The binder covered a patch of phosphoribosylamine--glycine ligase, from Enterobacterales, made of short strands, neighbouring loops and parts of helices. This surface mixed exposed backbone and charged side chains with a few hydrophobic ones. The binder was an antibody Fv.

Target sequence, possibly only one domain of the enzyme: MKVLVIGNGGREHALAWKAAQSPLVDTVFVAPGNAGTALEPALQNVAIGVTDIPALLSFAQNEKIDLTSSARKRRW

Starting Fv: VH: QVQLQESGAEVMKPGASVKISCKATGYPITDSSMEWVKQRPGHGLEWIGEIKIFSGKTYYNEKFKGKATFTADTSSNTAYMQLSSLTSEDSAVYYCARSGIRRQYWGQGTTLTVSS VL: DIELTQSPATLSVTPGDSVSLSCRASQSTPTPPHWYQQKSHESPRLLIKYAYRRLSGIPSRFSGSGSGTDFTLSINSVETEDFGMYFCQQIYNSTYTFGGGTKLEIK

Computed backbone of the complex, before any changes:
Amino acid sequence: MKVLVIGNGGREHALAWKAAQSPLVDTVFVAPGNAGTALEPALQNVAIGVTDIPALLSFAQNEKIDLTSSARKRRW
Amino acid sequence: QVQLQESGAEVMKPGASVKISCKATGYPITDSSMEWVKQRPGHGLEWIGEIKIFSGKTYYNEKFKGKATFTADTSSNTAYMQLSSLTSEDSAVYYCARSGIRRQYWGQGTTLTVSS
Amino acid sequence: DIELTQSPATLSVTPGDSVSLSCRASQSTPTPPHWYQQKSHESPRLLIKYAYRRLSGIPSRFSGSGSGTDFTLSINSVETEDFGMYFCQQIYNSTYTFGGGTKLEIK
């Protein structure tokens, strides 16, 4: 399973790190992430801003993301 | 232990179809996507596509649309790739692979020879 | 479509030499490429994900670098077990593409 976390804060870092602990999750992307998430071996930053919805949708389709999480949408 | 066992080598005539199997042991195939890769001598590796087995969703490299078809049988824990309208360009080794960066595993490869 | 150009096509070295393998993409993408090794008569093996991150069990003599469209796999002090083919791979438009490969062979 591929997961996309949208955000650049500590809450998104914690969500992304927790998702990466699941044995069913292969990769967790963080868009855009921050310096902390860049240092996490299990996380992959993607240089796409939180408000660039067209680029985020295109990324999710292109990378075949299974699950997307955002601080503004609490569906995770 | 995770293992992917592909079906044995095939010799086929042009115009025929072939179905290559990939049996998984050590995990349920619904846990991951199954990818398929072609390798011809001197041509390197070509990604054919993948099936997300849980949902049945498929993704094909444009080059292989109409050529390759992916299916899976969860009761036998086996993925399949069918190649249709075979030509000599289809002669290659075909790999199945468990999708993923963390737990990637590859089958041993299936050699397909298409000759008249 | 994206093209991945690997160079050189063949690299002949003596064990103990250090080498660099190039992968050039025809365009930039949001995620960087992966690196695979394939030894003779074996299936491919993932070495480095997202250009820089070695998988567990991969020797530290392997490292990745680069950005944008230009990426490099480096092997410090090549060992006899390292000879074989090396491929870069990148996703674009839901499709994975492999480079043409670099053959690392004994001199």

Heavy- and light-chain residues carry the prefixes H: and L:, target residues carry none, and numbering is sequential along each chain. All structures and outcomes here were computed, and none was measured in an experiment. Each mutant was built on and compared with the baseline, the best design up to that point.

H:R103M + L:T31G appeared detrimental to predicted binding. H:R103, in CDR-H3, had packed against P23 and hydrogen-bonded to its backbone. L:T31, in CDR-L1, had rested on F29 and F59 and hydrogen-bonded to E63. Neither replacement kept a stable contact. Methionine lacks arginine's hydrogen-bond donors and glycine has no side chain, so either could have caused the loss.

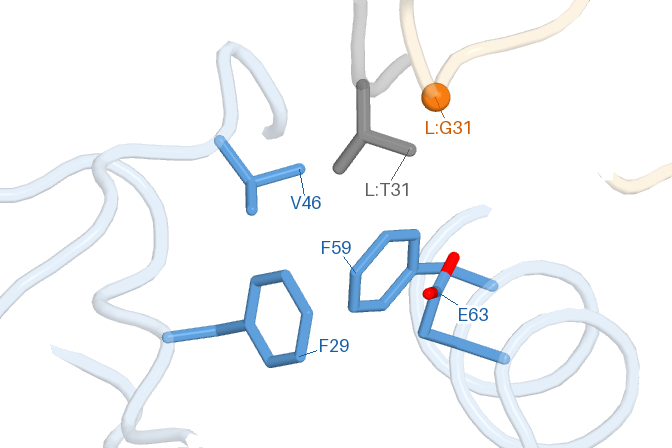
L:T31G with F29, V46, F59 and E63, showing the old side chain in gray, the new one in orange and target residues in blue. Only one of the repeated predictions is pictured each time, with dashes for its possible hydrogen bonds; only those that persist from model to model count as bonds in the text.

The predicted affinity of the L:I91F mutant came out far behind the baseline. L:I91, in CDR-L3, had packed against E63. The mutant could not be placed reliably on the target, so its contacts were unknown. A rigid ring may have been too large for the space isoleucine filled.

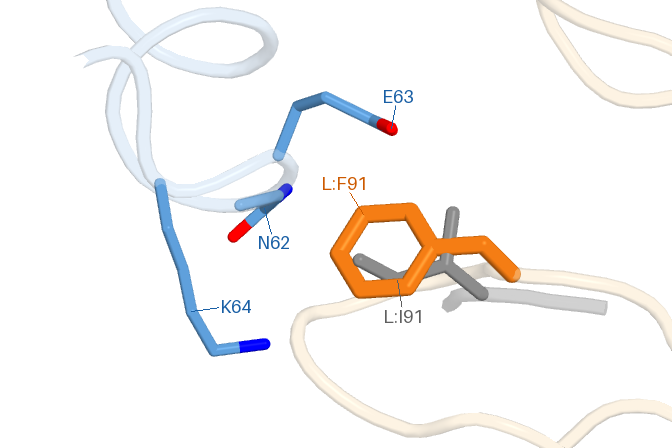
L:I91F with N62, E63 and K64.

The modelled effect of H:I101L + L:Y96L on binding was neutral. H:I101, in CDR-H3, had hydrogen-bonded to D26 through its backbone, and leucine did the same. In CDR-L3, L:L96 lacked the tyrosine's hydrogen bond to K2 and only grazed K64, while H:R102 gained packing against D26. The K2 bond therefore seemed dispensable, unless that gain compensated for it.

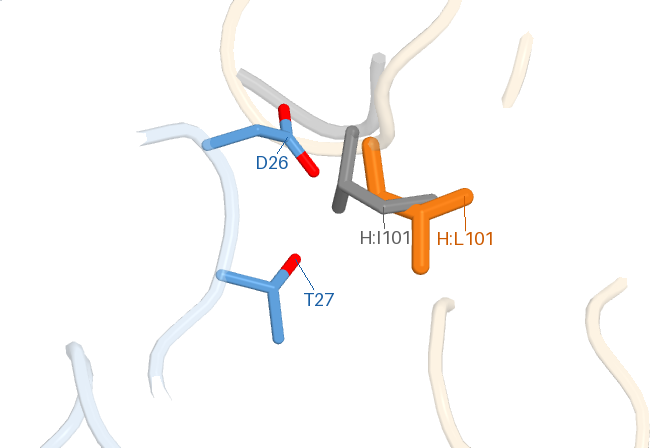
H:I101L with D26 and T27.

L:Y50D appeared harmful to predicted binding. The tyrosine, in CDR-L2, had lain across T27, F29 and Q44. Aspartate reached only Q44, packing and hydrogen-bonding there, and L:T31 lost touch with F29. Although H:S32 gained a hydrogen bond to D26, a short, charged side chain was probably a poor substitute for a broad ring.

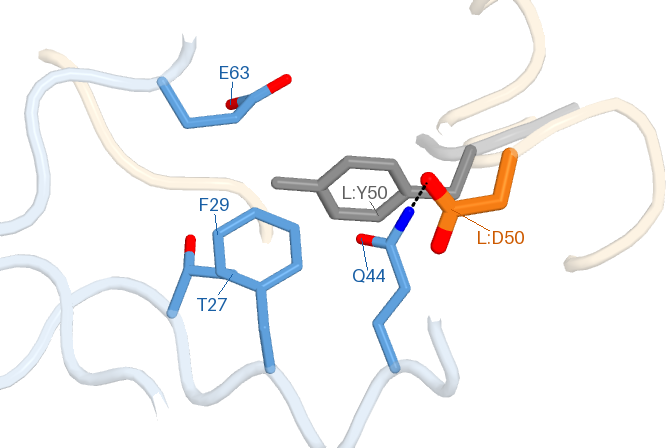
L:Y50D with T27, F29, Q44 and E63.

Set against the baseline, L:Y50K fell far behind in computed affinity. Lysine gave up all the ring's packing and hydrogen-bonded to the backbone of N45 instead. Nearby, L:P30 came away from F59, and L:T31 from F29 and F59, although H:I101 gained contacts with V25 and D26. With both charges faring badly, the likely common cause was lost cover over this partly hydrophobic patch.

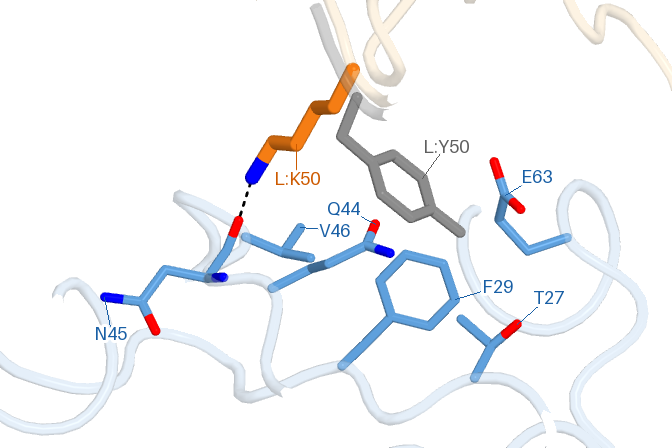
L:Y50K with T27, F29, Q44 and N45.

The effect of L:R53S on binding was predicted to be neutral. This CDR-L2 arginine had hydrogen-bonded to the backbone of E40, P41 and L43 and packed on P41, whereas serine held no lasting contact. H:R102 gained a hydrogen bond to the D26 backbone and packing on A42, which may have compensated. Exposed hydrogen bonds can also be worth little, because water makes them nearly as well.

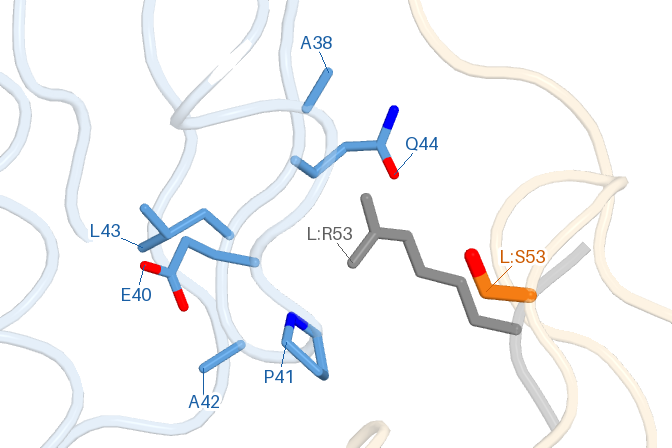
L:R53S with E40, P41, A42 and L43.

L:S94P appeared detrimental to modelled binding. The CDR-L3 serine had hydrogen-bonded to the Q61 backbone, used its own backbone to bond with the N62 backbone and with K64, and packed on K64. Proline kept the K64 hydrogen bond but only packed against N62. L:Y92 gained contact with F59 and N62, while L:I91 lost E63. Proline has no backbone NH and restricts a loop's shape, either of which could have broken the pairing with N62.

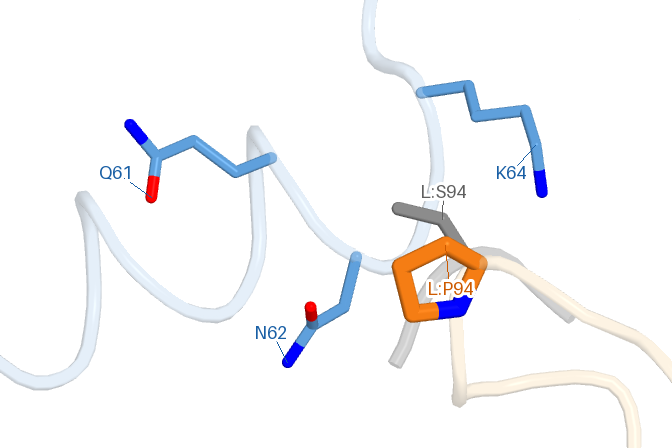
L:S94P with Q61, N62 and K64.

The predicted affinity of H:Y59Q + L:I91H came out far below the baseline. H:Y59, in CDR-H2, had packed against K64, and L:I91 against E63. No trustworthy bound arrangement emerged for the mutant. The result resembled that of L:I91F and fitted a poor tolerance for rings at L:91, but removing the tyrosine could also have contributed.

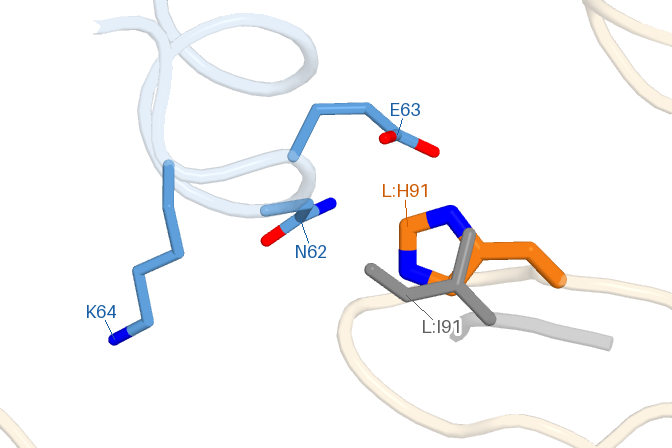
L:I91H with N62, E63 and K64.

The computed effect of H:E50N + L:Y50W on binding was strongly negative. H:E50, in CDR-H2, had packed against K64 and formed a salt bridge with it, and the uncharged asparagine did neither. Tryptophan still covered T27, F29 and Q44. Elsewhere, H:I101 gained packing on V25, D26 and A42, and L:R53 lost it on P41. The missing salt bridge was the more obvious suspect, though the larger ring could not be cleared.

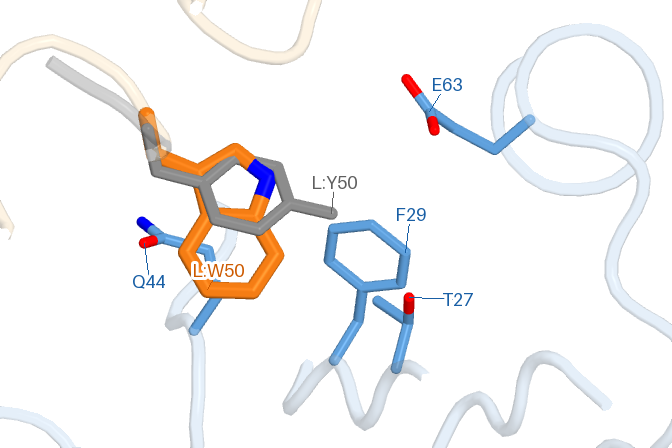
L:Y50W with T27, F29, Q44 and E63.

H:D31E + L:Y50F appeared beneficial to predicted binding, and this mutant became the baseline. In CDR-H1, glutamate packed on L24 as aspartate had, and phenylalanine covered T27, F29 and Q44 as tyrosine had. The contacts thus did not explain the gain. Glutamate's longer reach or the removal of a hydroxyl with no target partner might have helped, but neither mutation was tried alone.

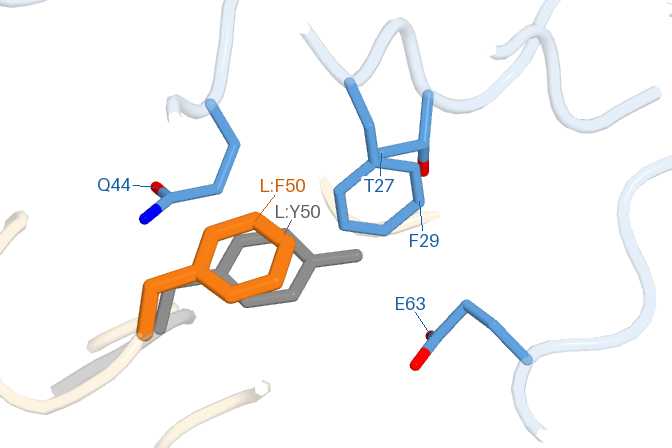
L:Y50F with T27, F29, Q44 and E63.

In modelled affinity, L:F50L came out behind the new baseline. Leucine kept F29 and Q44 but no longer reached T27. CDR-H3 also traded hydrogen bonds to A20, V25 and D26 for packing on D26 and A42. Hydrophobicity alone seemed insufficient at L:50, where a flat ring spanned more of the surface.

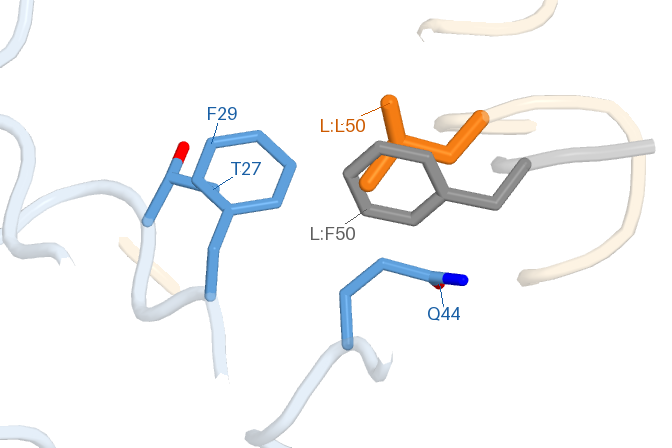
L:F50L with T27, F29 and Q44.

The predicted effect of H:S99D on binding was positive, and the mutation was carried into the baseline. This CDR-H3 serine had hardly reached D26. Aspartate packed against it, bringing like charges close together, which would normally be unfavourable. H:I101 gained packing on A20 and A42, and H:E50 on K64, while hydrogen bonds from H:I101 to D26 and from H:R102 to the A20 and V25 backbone disappeared. The loop may have settled more favourably, but similar shifts had accompanied L:F50L, so the contacts gave no clear explanation.

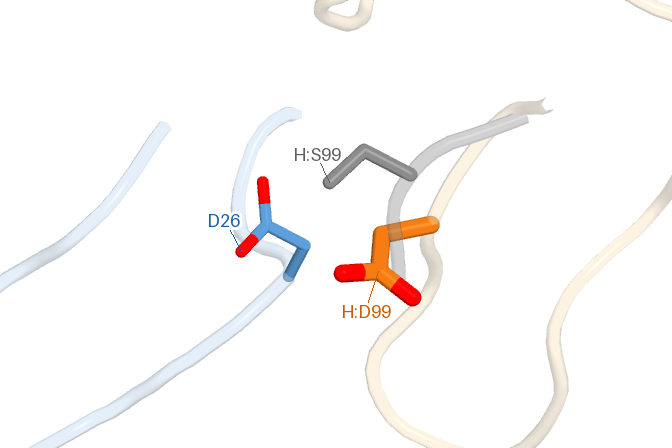
H:S99D with D26.

L:S94G appeared inconsequential for predicted binding. Glycine lost the serine's hydrogen bond to Q61 and its packing on K64, but kept the backbone pairing with N62 and the backbone bond to K64. Some packing by H:E50 and L:T31 also went. Proline had lost the N62 pairing and fared worse, which suggested that the backbone mattered more here than the side chain.

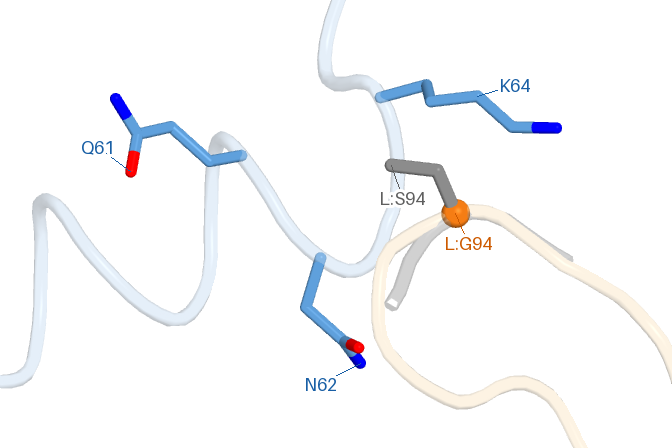
L:S94G with Q61, N62 and K64.

The computed affinity of H:K52G + L:R53K came out behind the baseline. H:K52, in CDR-H2, had hydrogen-bonded to the K64 backbone and made a packed salt bridge with D66, all of which glycine lost. At L:53, lysine kept the bonds to the E40 and L43 backbone, dropped the one to A38, and packed on Q44 instead of hydrogen-bonding to it. Since serine had been tolerated there in an earlier baseline, H:K52G was the likelier cause, though it was never isolated.

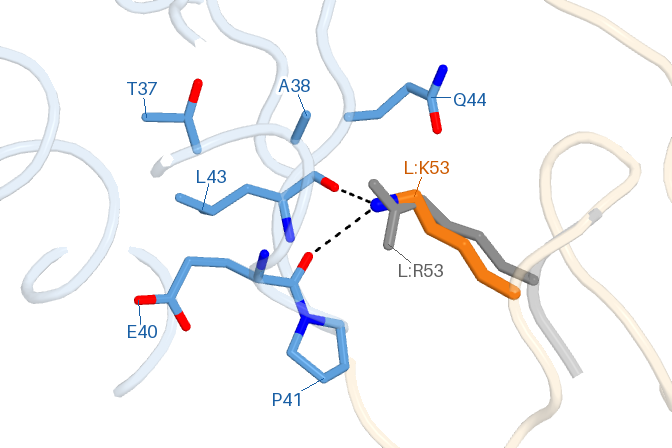
L:R53K with A38, E40, L43 and Q44.

The effect of L:F50E on binding was predicted to be negative. Like leucine, glutamate packed on F29 and Q44 but missed T27, which gained a hydrogen bond from framework residue L:K49. L:T31 lost F59, and L:R53 exchanged its bonds to the A38 and E40 backbone for one to P41. Once more, a non-aromatic side chain seemed unable to cover the whole patch.

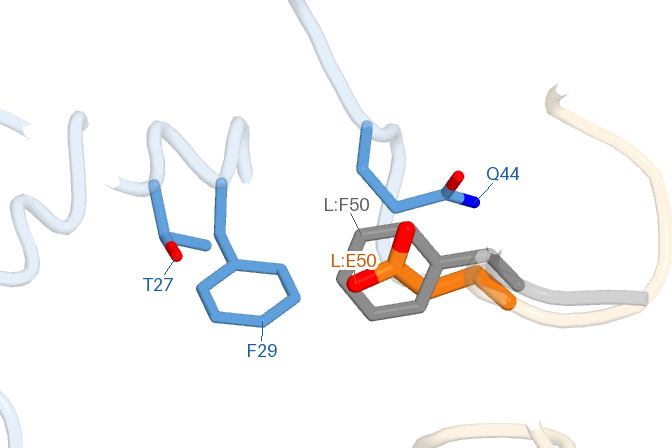
L:F50E with T27, F29 and Q44.

The best design overall was H:D31E + H:S99D + L:Y50F. It was predicted to bind better than the starting Fv, and its interface was modelled with moderate confidence.

Final Fv: VH: QVQLQESGAEVMKPGASVKISCKATGYPITESSMEWVKQRPGHGLEWIGEIKIFSGKTYYNEKFKGKATFTADTSSNTAYMQLSSLTSEDSAVYYCARDGIRRQYWGQGTTLTVSS VL: DIELTQSPATLSVTPGDSVSLSCRASQSTPTPPHWYQQKSHESPRLLIKFAYRRLSGIPSRFSGSGSGTDFTLSINSVETEDFGMYFCQQIYNSTYTFGGGTKLEIK

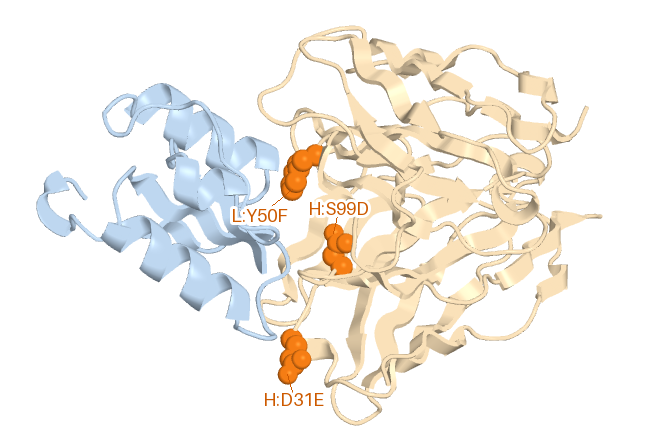
The whole final complex, with the target in pale blue, the binder in pale orange and the side chains that differ from the start as orange spheres.

On this target, the predictions favoured an aromatic ring at L:50 across T27, F29 and Q44, with phenylalanine in the best design. They favoured keeping isoleucine at L:91 against E63, and a residue at L:94, serine or glycine, that could pair with the N62 backbone. Aspartate was preferred to serine at H:99, despite the nearby D26.

With less certainty, because the mutations came in pairs, they favoured glutamate at H:31 by L24, complementary charges at H:50 and H:52 facing K64 and D66, and keeping H:Y59, H:R103 and L:T31, the last against F29, F59 and E63. L:53, L:96 and H:101 tolerated some change. The substitutions to avoid, by these predictions, were charged residues or leucine at L:50, rings at L:91, proline at L:94 and, probably, anything that removed the salt bridges to K64 and D66.